The starting design was a 91-residue minibinder that set two helices against a largely helical surface of its target, a WWE domain-containing protein from a viral metagenome.

Target sequence: MENLNIVSGENKIILNKEQCIEVEIKFNVSKYGKKWSHIGDKLYYFSNPRNDEDKHNVIQLNSEEFSFIKTFIKE

Starting binder sequence: MERITKIITDDGGYYAESEKDRIYIQVLPGKDPEDIENYKVRIYQKDENGKETEKELTFSELKEFAIDKVRNLSDENEEQLNLIRFILREL

Folding the sequences together gives this model.
């Protein structure tokens, strides 16, 4: 499984499989998990692909979405 | 990929099942069902002999349990992790 690239403008976060699943879990139970459910779905299907499109290793987020996702990643 | 089935129970709870595992989630009595922290979780796992074990968790404990499984991922724990991931996406 390739690493996932989460991108907002020039900012990028790279997650391996374990990190991707961990972020998915934290995000889906968070306050924006329902509002931005498309993000949770992309995280889930990247690690459990249904088709070749799900294997695409780049997620584009706006700055608000990116800032929120970044809070689930330990430095 | 494991086949996962979701069932909504008569008490307003959720029940999700895979081949060896099932999870039951219900709202604590008198609490707001829109707040996921008000849910009680029971995890049932059936071994190869058909013996079933039960583990009861708060929602916060379920989240930590899932994260621990990810950090110690193995073939043995992957089925239960995937069931937990499924139910967490559905809430």
């Amino acid at each position: 499984m390739e690493n996932l690239n989460i991108v907002s403008g020039e900012n990028k976060i790279i997650l391996n499989k374990e990190q991707c699943i961990e972020v998915e879990i934290k995000f889906n139970v968070s306050k924006y998990g329902k509002k931005w459910s498309h993000i949770g779905d992309k995280l889930y299907y990247f690690s459990n692909p249904r088709n070749d499109e799900d294997k695409h290793n780049v997620i584009q987020l706006n700055s608000e979405e990116f800032s929120f996702i970044k809070t689930f990643i330990k430095e | 990929m494991e086949r996962i089935t979701k069932i909504i129970t008569d008490d307003g709870g959720y029940y999700a099942e895979s081949e060896k595992d099932r999870i039951y989630i219900q709202v604590l009595p008198g609490k707001d069902p829109e707040d996921i922290e008000n849910y009680k979780v029971r995890i049932y796992q059936k071994d190869e002999n058909g013996k079933e074990t039960e583990k009861e968790l708060t929602f916060s404990e379920l989240k930590e349990f899932a994260i621990d499984k990810v950090r110690n991922l193995s073939d043995e724990n992957e089925e239960q992790l995937n069931l937990i991931r499924f139910i967490l996406r559905e809430l």

All structures here were computed, so every effect on binding is a prediction rather than a measurement.

In the binder's first helix, Phe59, Lys63, Ile67 and Val70 lay along the target helix running from Glu18 to Val29, and Arg71 paired with target Glu22. From the second helix, Arg85 and Arg89 formed salt bridges with target Glu24 and Asp41, respectively, while Leu88 rested on target Ile25 and Val29. Each step mutated the parent, meaning the best binder up to that point.

The first step, Arg85→Lys, changed a residue that bridged to target Glu24, lay against Ile21, Ile25 and Tyr44, and hydrogen-bonded to Ser47. Predicted binding dropped, and the variant had no reliable placement on the target. Lysine keeps the charge, so arginine's reach and branched hydrogen-bonding group probably mattered. Arg85 stayed.

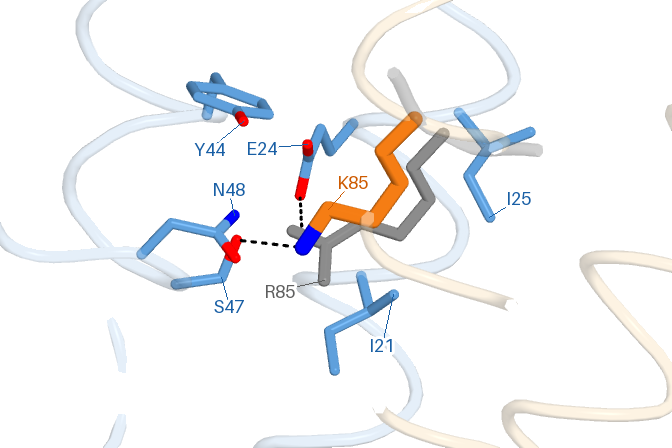
Arg85→Lys, with the old side chain gray, the new one orange, and target Ile21, Glu24, Ile25, Tyr44, Ser47 and Asn48 blue. In every panel, a dashed line is a polar contact in that particular model; the text follows the consensus of the predictions, so the two can differ.

Ala66→Asp altered a first-helix residue that grazed target Ile25. The complex was predicted to form less readily, and the parent was kept. No dependable binding geometry emerged, perhaps because a carboxylate is costly to bury beside isoleucine and aspartate suits helices poorly.

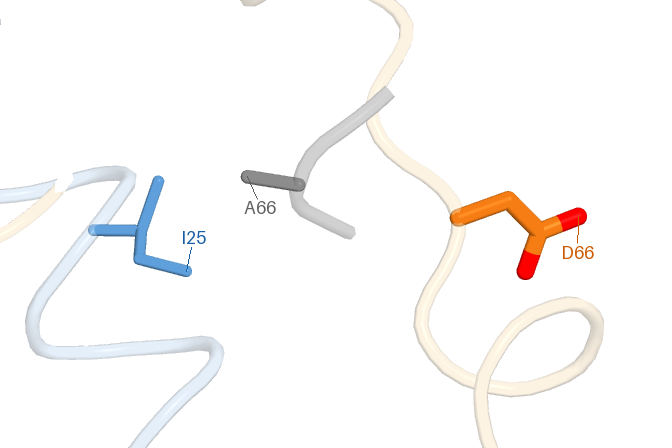
Ala66→Asp beside target Ile25, with the variant laid onto the parent's pose.

Ile36→Arg replaced a loop residue resting on target Val29. The model expected binding to rise, and the variant became the parent. Arginine kept that contact and hydrogen-bonded to the backbone of target Asn28 and Val29, which plausibly outweighed its proximity to the positive target Lys34. Binder Leu73 also gained contact with target Glu18.

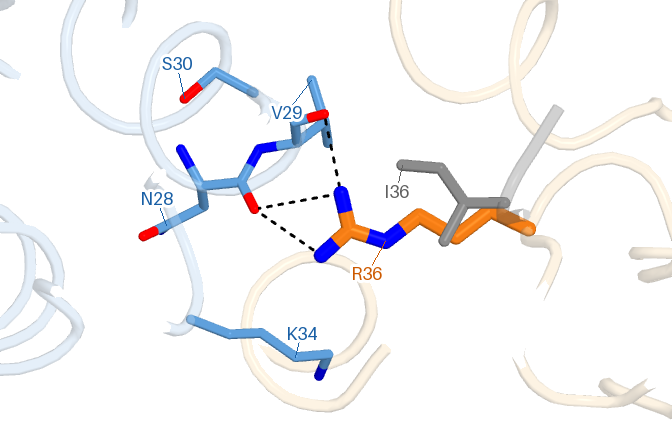
Ile36→Arg with target Asn28, Val29, Ser30 and Lys34.

Glu78→Pro changed a second-helix residue salt-bridged to target Lys17. According to the prediction, the variant bound worse than the parent, and it was set aside. Proline made no lasting contact, and binder Arg89 lost a hydrogen bond to target Tyr45. The missing charge pair or proline's constraint on the helix may have been responsible.

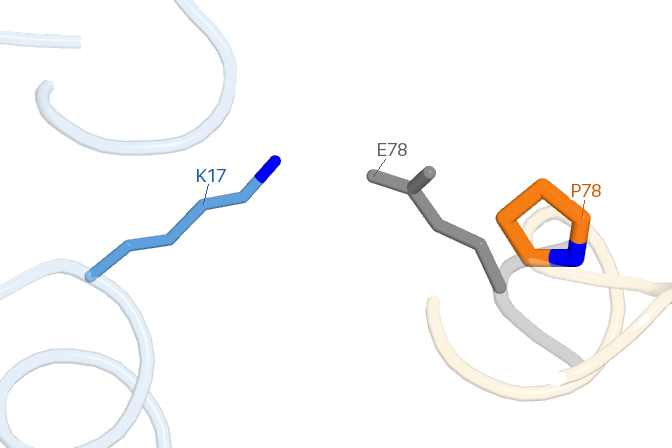
Glu78→Pro with target Lys17.

Met1→Glu altered the binder's N-terminal residue, which brushed target Asn48, Pro49 and Arg50. Computed binding stayed about level, and the parent stood. Glutamate found no regular partner. The bond from binder Arg89 to target Tyr45 disappeared here too, suggesting that its loss alone did not explain the preceding result.

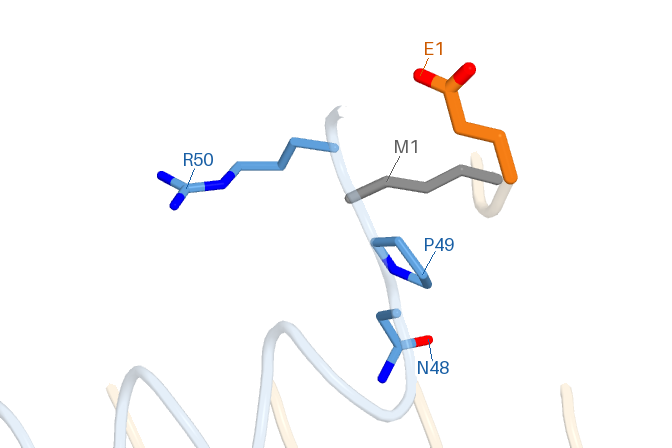
Met1→Glu with target Asn48, Pro49 and Arg50.

Phe59→Met exchanged a first-helix ring lying against target Val29. The complex was expected to form more readily, and the mutation was carried forward. Methionine still met Val29, and binder Lys63 settled against target Lys26. Binder Arg36 lost its hydrogen bond to Val29 but moved away from target Lys34, and binder Leu73 left target Glu18. A flexible hydrophobic side chain may have let the helix seat more comfortably.

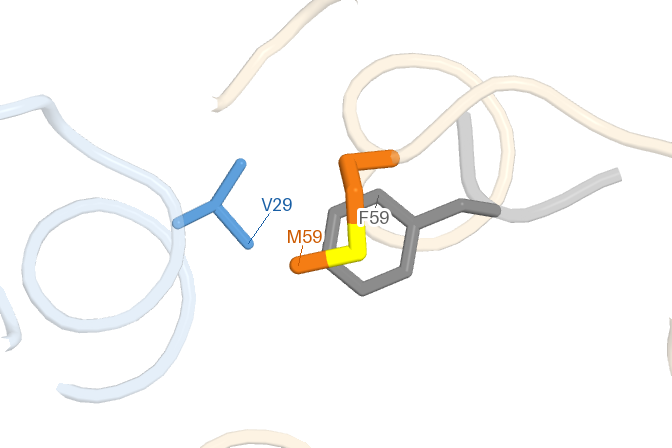
Phe59→Met with target Val29.

Ile67→Lys changed a first-helix residue nestled against target Glu22 and Lys26. The model expected binding to fall sharply and could not place the variant with confidence. Isoleucine probably covered the hydrocarbon stems of those side chains, whereas lysine would bring a like charge toward Lys26. Ile67 was retained.

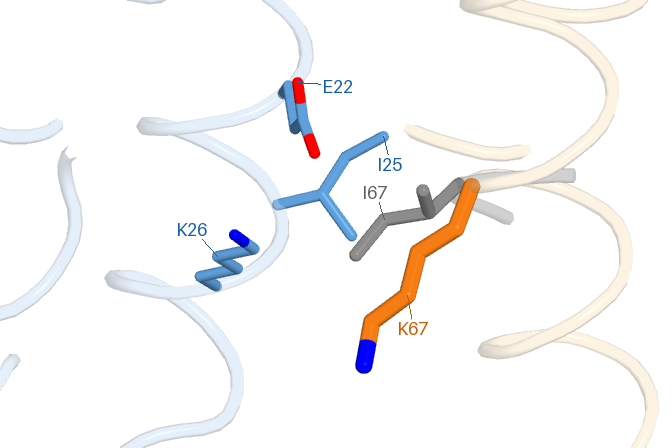
Ile67→Lys with target Glu22, Ile25 and Lys26.

Met1→Gln returned to the N-terminus, which by then had no persistent target contact. The variant was predicted to bind better than the parent and replaced it. Glutamine did not engage the target either, so the contacts left this gain unexplained.

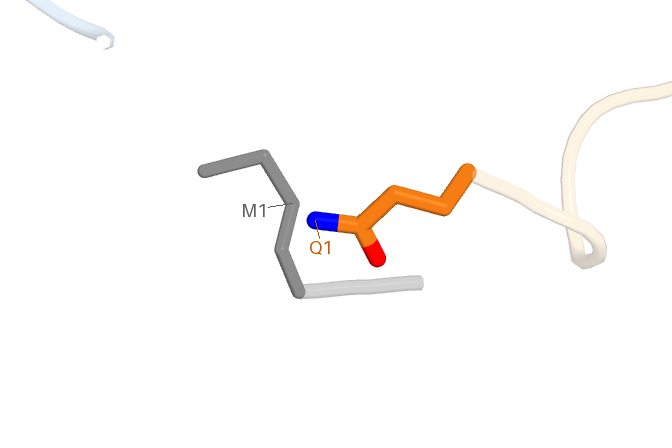
Met1→Gln, with the parent laid onto the new pose and no target residue near enough to draw.

Arg36→Pro replaced the loop arginine, which still leaned on target Val29. Predicted binding dropped steeply, and Arg36 stayed. Proline held no stable contact, probably because it is too short to reach and restricts the loop's shape.

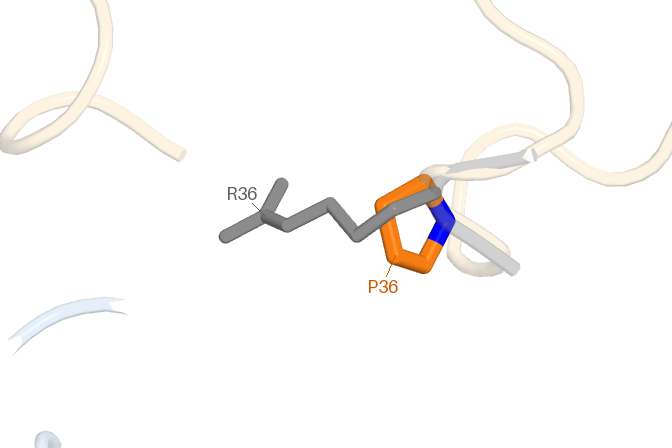
Arg36→Pro, with the parent laid onto the new pose and no target residue within drawing range.

Glu34→Asp shortened a binder loop residue in marginal contact with target Lys34. The complex was predicted to form about as readily, leaving the parent in place. Aspartate lost that faint contact, which apparently contributed little.

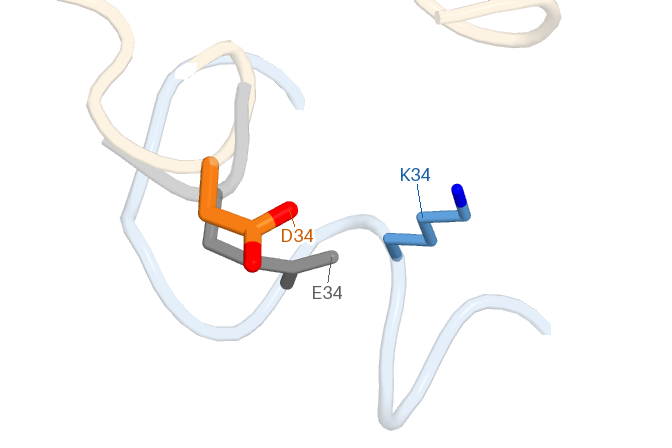
Binder Glu34→Asp with target Lys34.

Arg85→Ile revisited the second-helix arginine, then lying on target Ile21, Ile25 and Tyr44 and bonded to Glu24, Ser47 and Asn48. The model expected a large fall in binding, and the mutation was dropped. No convincing placement was found, suggesting that a short hydrophobic side chain could not stand in for the polar network.

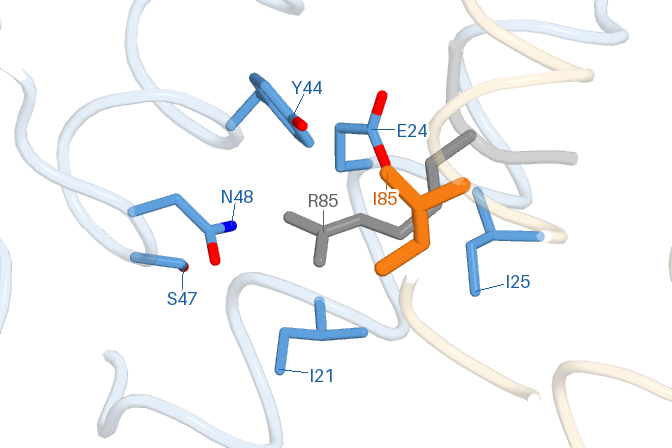
Arg85→Ile with target Ile21, Glu24, Ile25, Tyr44, Ser47 and Asn48.

Val70→Ala trimmed a first-helix residue seated among target Glu18, Ile21 and Glu22. According to the prediction, the variant bound far worse than the parent, which was kept. Alanine reached only Ile21. Binder Met59 and Lys63 lost contact with target Val29 and Lys26, respectively, although binder Glu78 regained its bridge to target Lys17. Valine's bulk thus seemed to help position the whole helix.

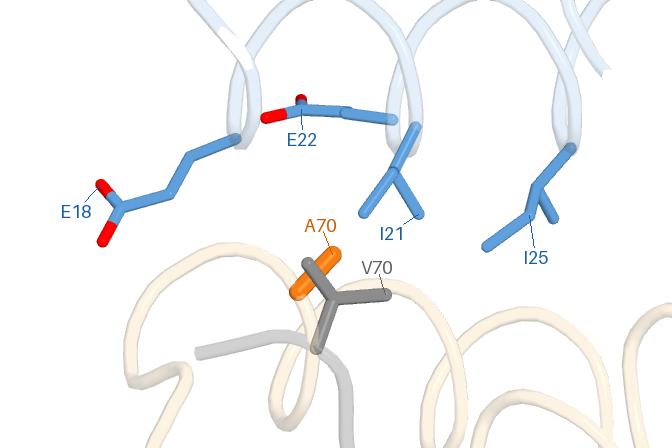
Val70→Ala with target Glu18, Ile21, Glu22 and Ile25.

Arg85→His put a ring in place of the arginine linking target Glu24, Ser47 and Asn48 across the hydrophobic patch. Modelled binding dropped sharply, so Arg85 remained. The variant's position was again uncertain. Histidine, shorter and mostly neutral, presumably lacked the combination of reach, charge and hydrogen bonding that lysine and isoleucine had also failed to supply.

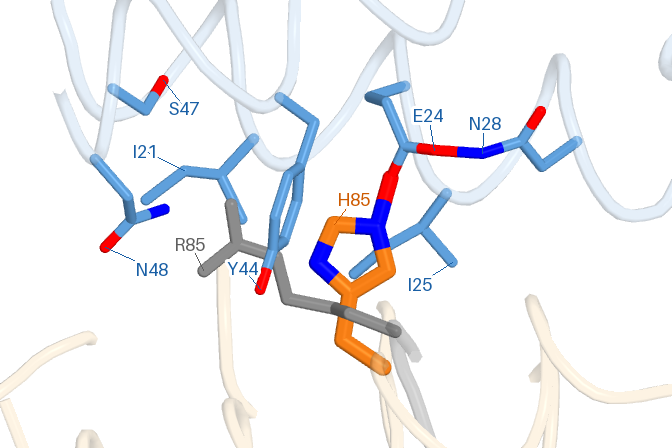
Arg85→His with target Ile21, Glu24, Ile25, Asn28, Tyr44, Ser47 and Asn48.

Glu34→Met removed the charge from the binder loop residue that skimmed target Lys34. The complex was expected to form about as readily as before, and the parent was unchanged. Methionine made no sustained contact, consistent with this position bearing little load in that parent.

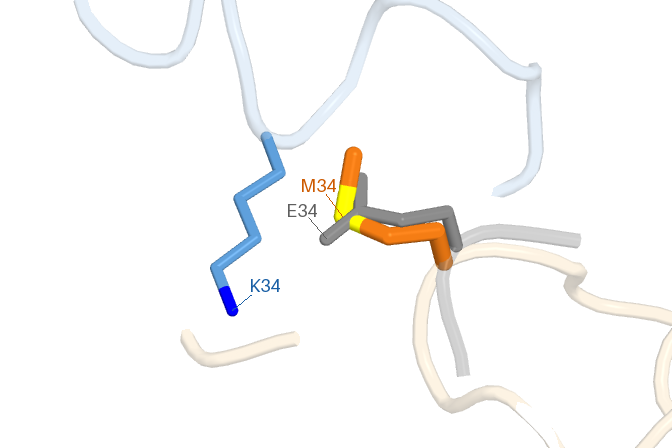
Binder Glu34→Met with target Lys34.

Arg36→Tyr placed an aromatic side chain where the loop arginine met target Val29. The model expected binding to fall a long way, and the variant was discarded. Tyrosine only brushed target Val29, Ser30 and Lys31, and binder Lys63 came away from target Lys26. A rigid ring probably followed this surface less closely than flexible arginine.

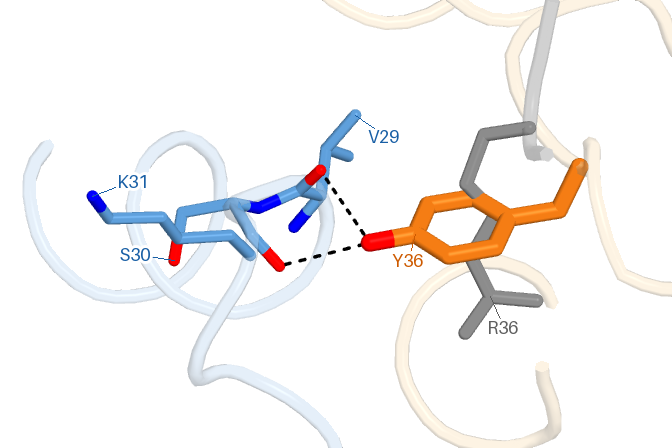
Arg36→Tyr with target Val29, Ser30 and Lys31, the parent laid onto the new pose.

Pro29→Glu changed a residue in the binder's third strand that had no consistent target contact. The prediction had this variant binding better than the parent, and it was adopted. Glu29 itself did not engage the target, but binder Glu34 gained a salt bridge to target Lys31, and binder Arg36 lay against target Ser30 and hydrogen-bonded to its backbone. Removing proline may have freed the adjoining loop to fit more closely.

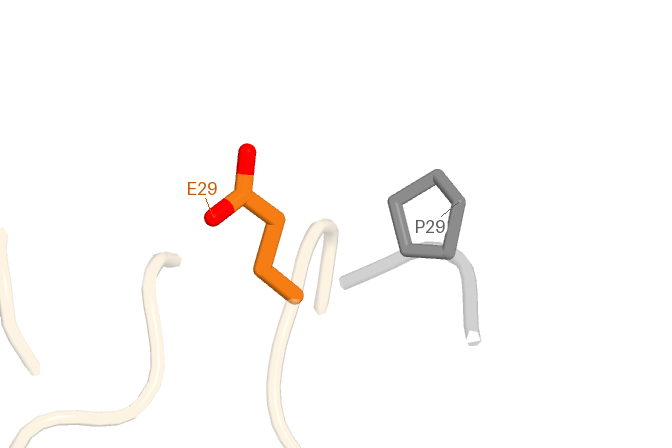
Pro29→Glu, with the parent laid onto the new pose and no target residue close enough to show.

That variant was the best design overall, combining Met1→Gln, Pro29→Glu, Ile36→Arg and Phe59→Met. It was predicted to bind far better than the starting design, with a confidently modelled interface.

Final binder sequence: QERITKIITDDGGYYAESEKDRIYIQVLEGKDPEDRENYKVRIYQKDENGKETEKELTMSELKEFAIDKVRNLSDENEEQLNLIRFILREL

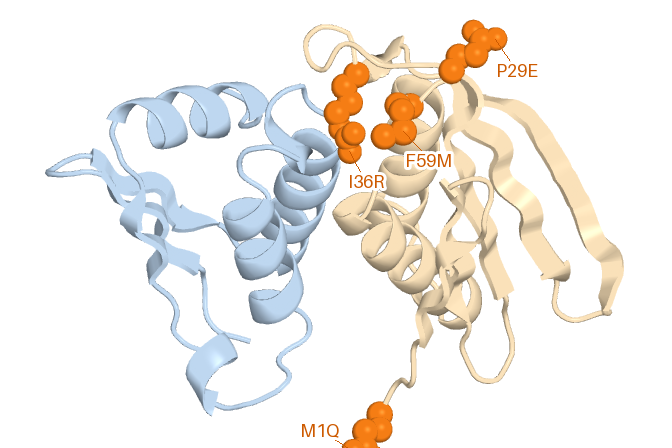
The final complex, with the target pale blue, the binder pale orange and the side chains that differ from the start as orange spheres.

Taken together, the predictions favored a binder that covered the target helix from Glu18 to Val29 with nonpolar side chains: flexible Met59, small Ala66, and branched Ile67 and Val70. They favored arginine at binder position 85, spanning target Ile21, Ile25 and Tyr44 while bonding to Glu24, Ser47 and Asn48, and at position 36, reaching the target backbone at Asn28 and Ser30. Binder Arg71 and Arg89 complemented target Glu22 and Asp41, and binder Leu88 covered target Val29, though none of these was varied. Binder Gln1 and Glu29 were preferred without direct contacts, and position 34 tolerated substitution before its salt bridge formed. The predictions disfavored aspartate at binder position 66, lysine at 67, a smaller side chain at 70, proline at 36 or 78, tyrosine at 36, and every replacement tried for Arg85, even one that preserved its charge.